The target is a UTRA domain-containing protein from Streptomyces.

Target sequence: MLFADAQHAIDLCRADAEDARLLGCRPGDPLLRERRVSTDPTGTPIEWSEDRYLPETVAFTVHSSAASGSLARRPAGDA

Starting minibinder sequence: ELTIRFTGKGLKFINERYFLLPDGVVYYVKTVVEAEPDEEEEEPRYEEEVRYYVFEMSPEEFRKFVAERLGLQ

Every structure and outcome here comes from computed predictions of the interface, and no affinity has been measured.

## Trial 1

Problem: How do T7M and E16Y affect the starting binder?

Solution: They are expected to hurt badly, so the start remains the working design. Met7, in a loop, lacks the hydroxyl that likely lets Thr7 hydrogen-bond to the target's backbone at Glu56 and Val58. In the second strand, Tyr16 trades a salt bridge with target Arg52 for a hydrogen bond to Asp19. Either loss could be responsible.

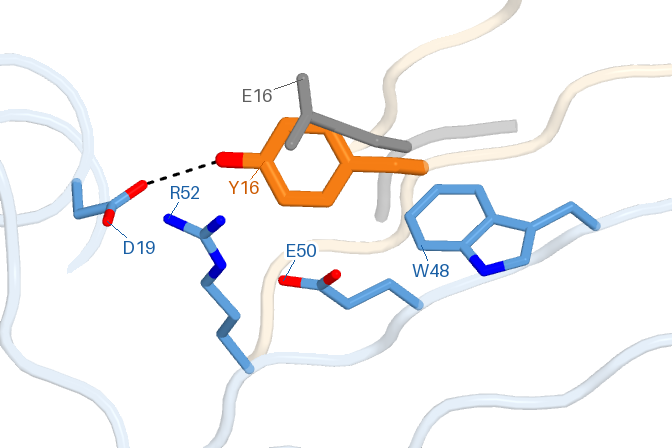
E16Y near target Asp19, Trp48, Glu50 and Arg52, with the old side chain gray, the new one orange and target residues blue. Only one of the repeated predictions is pictured each time, with dashes for its possible hydrogen bonds; the text goes by what most predictions agree on, which may be fewer bonds.

## Trial 2

Problem: What follows from E1A, L2M, F6Y and R51I?

Solution: The variant ranks worse and is dropped. In the first strand, Ala1 keeps its backbone bond to target His63 and Met2 reaches more neighbours, but Tyr6 loses Phe6's packing against target Val58. Uncharged Ile51 cannot maintain the salt bridge to target Glu18. These losses may outweigh the gain.

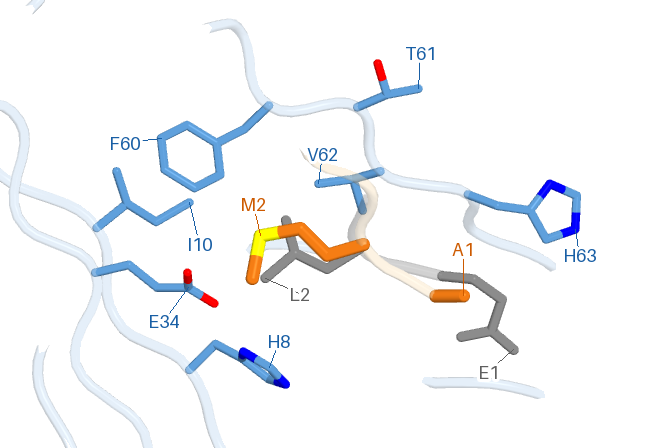
L2M and E1A near target His8, Ile10, Phe60 and His63.

## Trial 3

Problem: What do T3Q and Y18R do?

Solution: They are expected to hurt, and neither is kept. Both strand positions retain their backbone bonds, to target Thr61 and Trp48 respectively. Arg18 gives up Tyr18's packing on Trp48, a possible cost, though the paired mutation leaves the cause open.

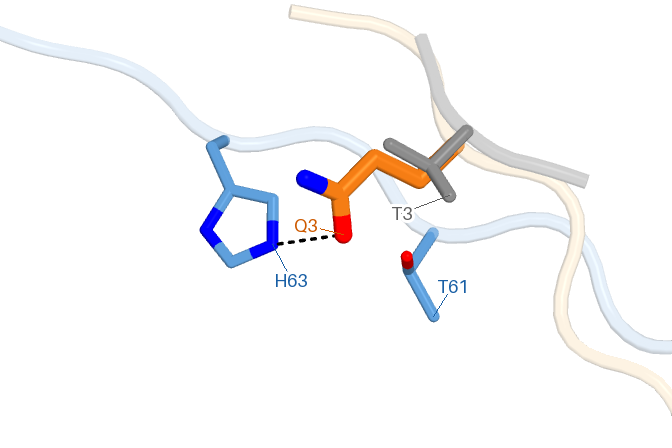
T3Q beside target Thr61 and His63.

## Trial 4

Problem: How does the binder fare with E1Y and F13Y?

Solution: It ranks about the same, and the working design stands. Tyr1 adds packing on target His63, while Tyr13 lies against target Asp51 and Tyr53 just as phenylalanine does. The extra hydroxyl finds no partner on the target.

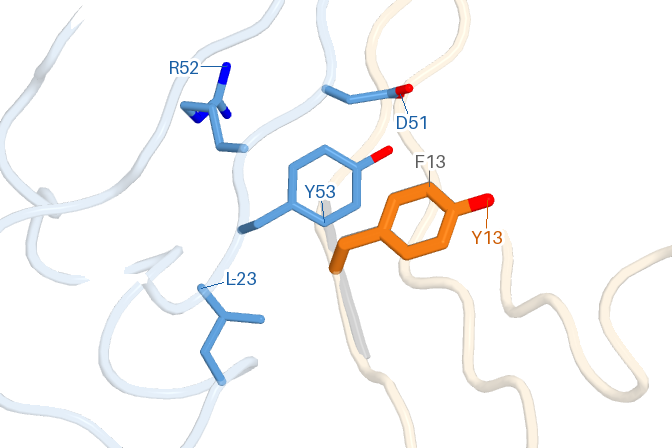
F13Y near target Leu23, Asp51, Arg52 and Tyr53.

## Trial 5

Problem: What is the effect of G8K, Y18A, F65W and R69K?

Solution: The combination ranks better and becomes the working design. Ala18 keeps its backbone bond to target Trp48 but stops packing against it. Trp65, in the binder's helix, now meets that ring, which Phe65 does not steadily reach. Shrinking one side chain may make room for the other, though no mutation is isolated. Lys69 preserves arginine's contacts with target Arg35 and Trp48, and Lys8 has no lasting partner.

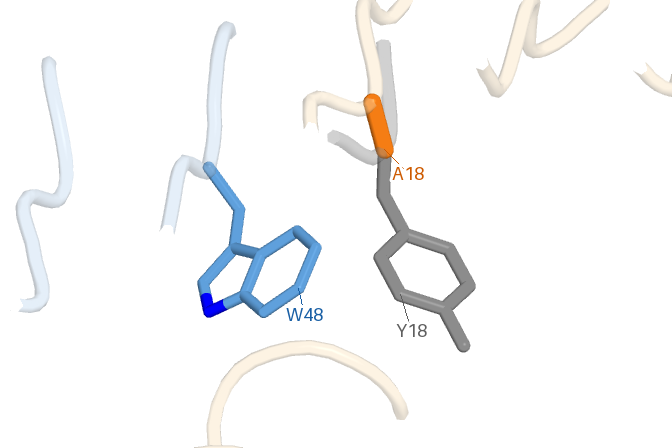
Y18A beside target Trp48.

## Trial 6

Problem: Where do T7S and F62I leave the design?

Solution: It ranks far worse, so both are discarded. Ser7 has a hydroxyl, yet loses threonine's hydrogen bonds to the backbone of target Glu56 and Thr57. In the helix, Ile62 abandons the surface that Phe62 covers across target Pro45, Ile46 and Glu47, probably for lack of reach.

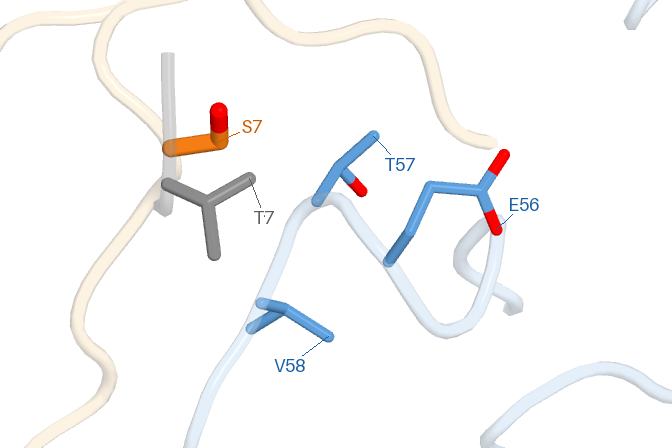
T7S beside target Glu56, Thr57 and Val58.

## Trial 7

Problem: What happens with K12T and V66F?

Solution: The pair is expected to hurt and is set aside. Thr12 gains packing on target Leu23. Phe66 still meets target Trp48 but exchanges Val37 for Pro45, while binder Phe62 loses contact with target Glu47. The larger ring may crowd this face of the helix.

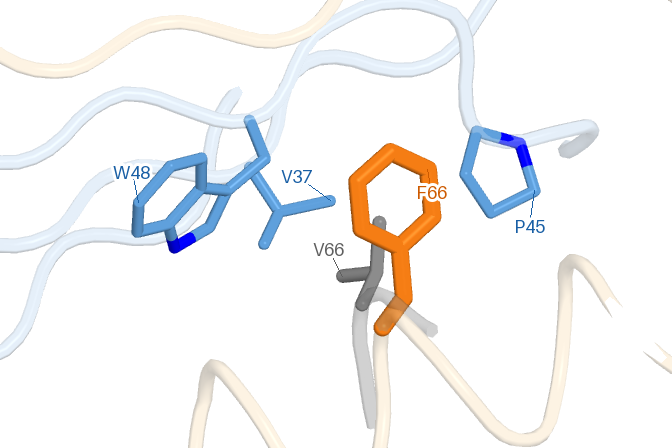
V66F among target Val37, Pro45 and Trp48.

## Trial 8

Problem: How do E1K, L2E, F19Y and L70M compare with the working design?

Solution: The ranking is essentially unchanged, and they are not adopted. Lys1 and Glu2 lose steady contact with the target, including Leu2's packing on His8, Ile10, Glu34 and Phe60. Tyr19 still rests on target Glu47, and Met70 swaps target Val37 for Trp48. The binder's tip may be dispensable, or other changes may compensate.

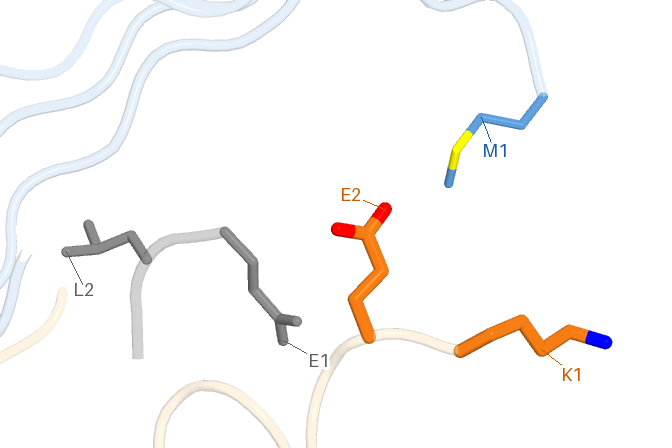
L2E and E1K with target Met1, the old binder laid onto the new pose.

## Trial 9

Problem: What comes of F19Y with R63L?

Solution: This variant ranks worse and is not kept. Tyr19 packs on target Glu47 and the helix's Leu63 on target Pro45, like the residues they replace. The contacts do not explain the decline.

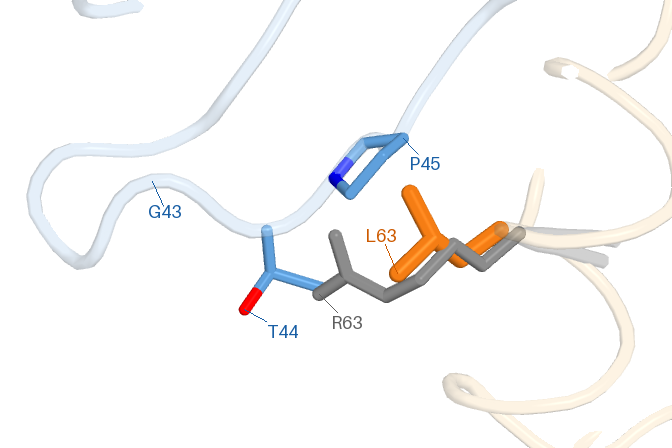
R63L near target Gly43, Thr44 and Pro45.

## Trial 10

Problem: How do I14V and A18Q play out?

Solution: They are expected to hurt greatly, and both are dropped. Val14, one carbon shorter, keeps target Leu22 and Leu23 but no longer packs on Asp19 or Arg52, which suggests an underfilled pocket. Gln18 presses on target Trp48, perhaps competing for space with binder Trp65.

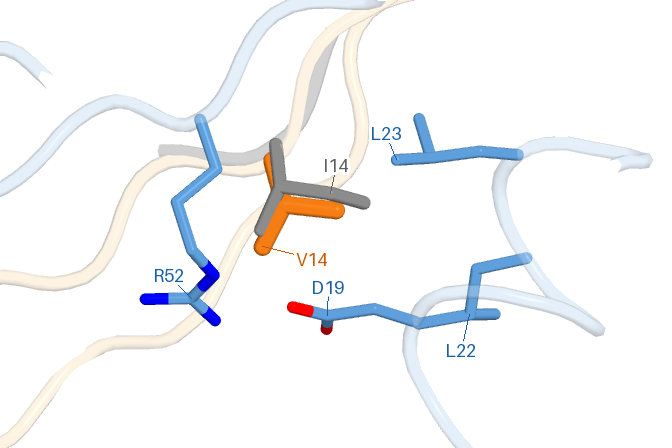
I14V among target Asp19, Leu22, Leu23 and Arg52.

## Trial 11

Problem: What do L2V and F13Q change?

Solution: The design ranks worse, so neither carries forward. Val2 leaves leucine's partners and touches only target Val62. Gln13 hydrogen-bonds to target Asp51 and stays against Tyr53, but without an aromatic ring. Since trial 8 tolerates losing Leu2's contacts, the missing ring is a plausible cause.

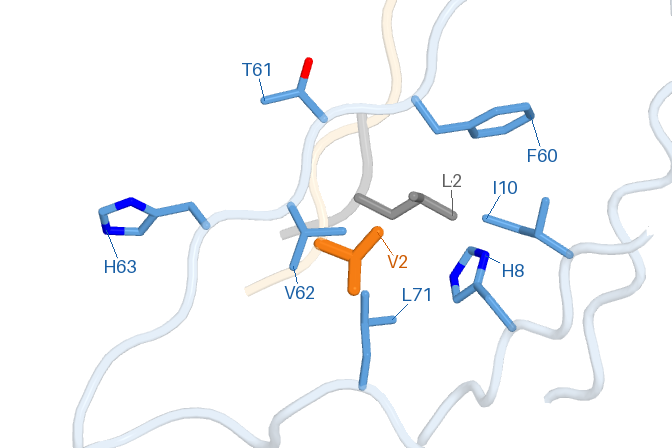
L2V near target His8, Ile10, Phe60 and Val62.

## Trial 12

Problem: What results from A18Y, E48P, P59I and K69R?

Solution: The set ranks far worse and is discarded. Tyr18 and Arg69 restore starting residues, both packing on target Trp48, but now alongside binder Trp65, so crowding is possible. Binder Pro48 makes no steady target contact, though proline could disrupt its strand. Ile59 only grazes target Thr44.

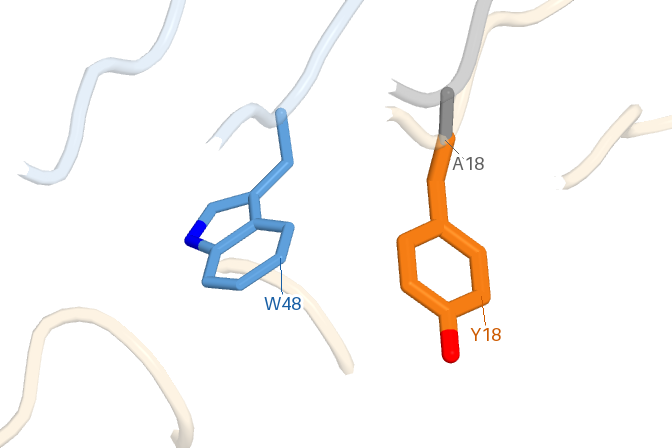
A18Y beside target Trp48.

## Trial 13

Problem: How does the design respond to L11V and F19R?

Solution: These mutations are expected to help, and they join the working design. Val11 touches target Thr57 as leucine does. Arg19 keeps the packing on target Glu47 and adds a salt bridge, and binder Arg17 also settles against that glutamate. Matching its negative charge is the likeliest benefit, though Val11 may contribute.

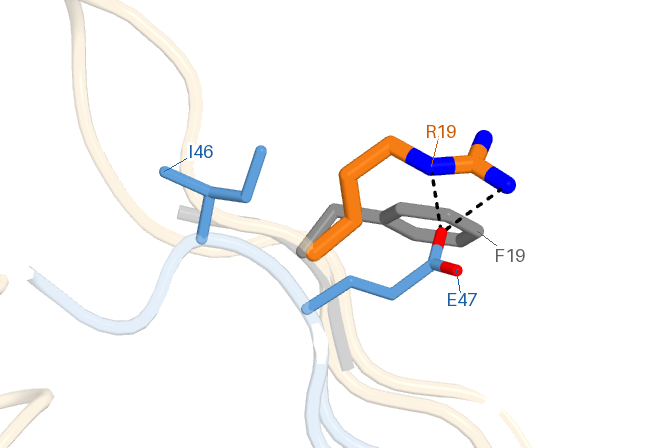
F19R beside target Ile46 and Glu47.

## Trial 14

Problem: What is the outcome of R5F and F62L?

Solution: The variant ranks far worse and is dropped. Phe5 keeps its backbone bond to target Ala59 and adds packing on Thr61. Leu62, however, only brushes target Pro45 and loses Ile46 and Glu47. As with isoleucine in trial 6, an aliphatic side chain seems a poor substitute for the ring.

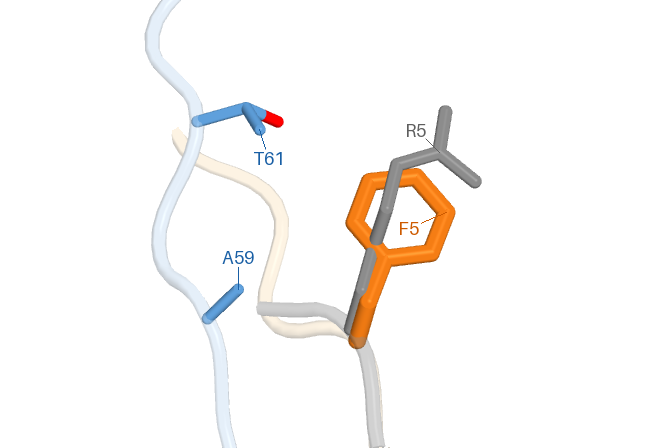
R5F beside target Ala59 and Thr61.

## Trial 15

Problem: What do L2V, A18S, R19L and K69E do together?

Solution: They are expected to hurt severely, so the working design stays. Leu19 forfeits the salt bridge to target Glu47, and Glu69 puts a negative charge near target Glu50, both plausible electrostatic costs. Val2 retains only target His8, while Ser18 adds contact with target Trp48.

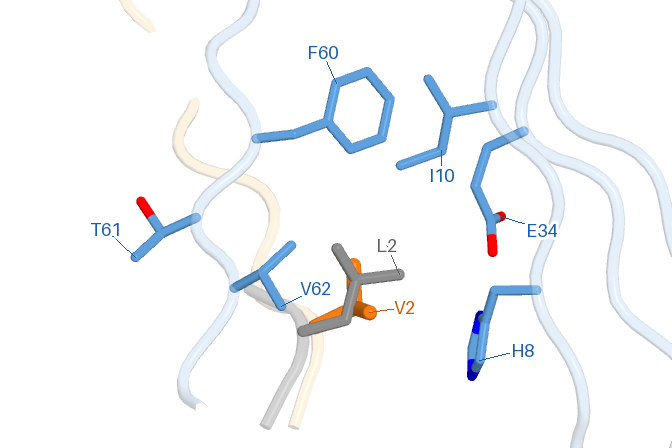
L2V near target His8, Ile10, Glu34 and Phe60.

## Trial 16

Problem: Where does a binder with L2Q, N15S, E16S and A18F rank?

Solution: It ranks far worse, and none is retained. Ser16 loses the salt bridge to target Arg52 and the packing on Trp48, while Phe18 puts bulk against that tryptophan. Either could be costly. Ser15 preserves the hydrogen bond to target Asp51, and Gln2 trades packing on target Ile10 and Phe60 for a hydrogen bond to Glu34.

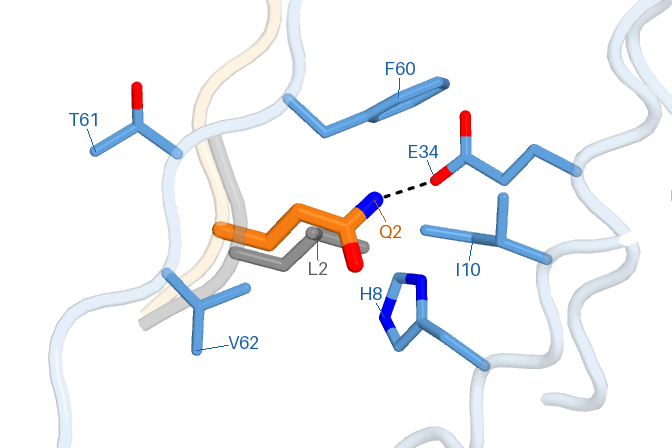
L2Q near target His8, Ile10, Glu34 and Phe60.

## Trial 17

Problem: What follows from T7L, F13K, E16R and R19K?

Solution: The group is expected to hurt and is set aside. Lys13 forms a salt bridge with target Asp51, and Arg16 with target Glu18 and Asp19. However, Arg16 now faces the like charge of target Arg52, Lys19 loses the bridge to target Glu47, and Leu7 lacks threonine's side-chain hydrogen bonds. The new ion pairs apparently fail to compensate.

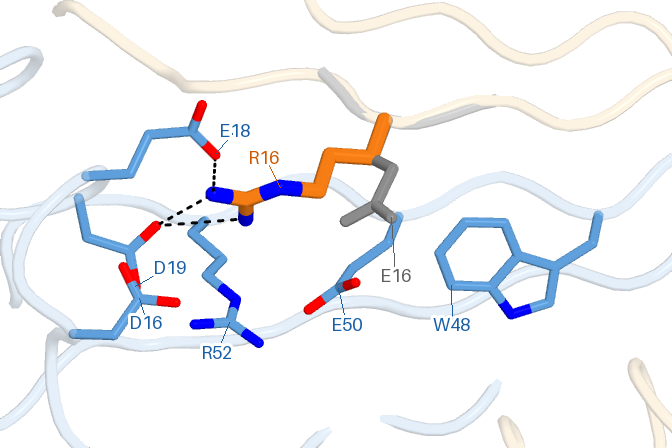
E16R near target Glu18, Asp19, Glu50 and Arg52.

## Trial 18

Problem: How do E1Q, V11L, F13Y and A18Y affect the ranking?

Solution: The variant ranks far worse and is not adopted. Gln1 and Tyr13 preserve existing contacts, while Leu11 loses target Thr57. Tyr18 packs on target Trp48 as binder Glu16 loses that contact and binder Arg17 loses its salt bridge to target Glu47. Crowding at position 18 is again a reasonable, unproven explanation.

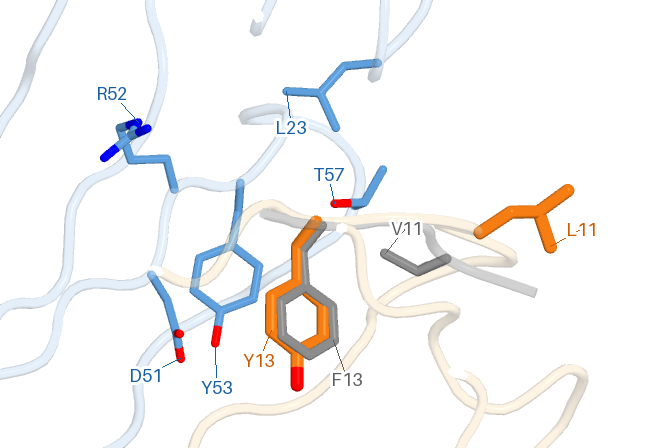
F13Y and V11L near target Asp51, Tyr53 and Thr57.

## What the target wants

The best design comes from trial 13, combining G8K, L11V, Y18A, F19R, F65W and R69K. It ranks better than the start and has a confidently predicted interface.

Final sequence: ELTIRFTKKGVKFINERARLLPDGVVYYVKTVVEAEPDEEEEEPRYEEEVRYYVFEMSPEEFRKWVAEKLGLQ

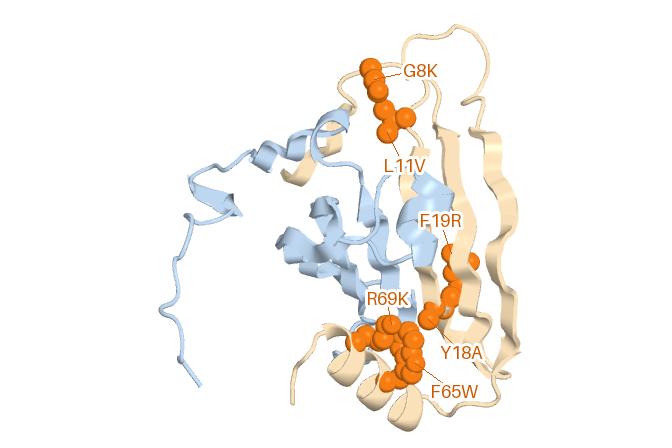
The final complex, with the target pale blue, the binder pale orange and side chains that differ from the start as orange spheres.

The predictions favor two binder strands that pair backbone to backbone with the target, along Ala59 to His63 and Ile46 to Arg52, and a helix covering target Val37, Pro45 and Trp48. Because mutations always come in groups, individual preferences are inferences.

For packing, the predictions favor isoleucine at binder position 14, an aromatic ring at 13, phenylalanine at 62 and compact valine at 66. Target Trp48 appears best served by binder Trp65 together with small Ala18. Among polar residues, they favor binder Thr7 against the target's backbone near Glu56, binder Glu16 opposite target Arg52, and binder Arg19 and Arg51 opposite target Glu47 and Glu18. Binder positions 1 and 2 seem more forgiving.

The predictions disfavor enlarging position 18 once Trp65 is present, replacing Phe62 with leucine or isoleucine, shortening Ile14, substituting Thr7 or Glu16, and placing an acid at position 69 near target Glu50.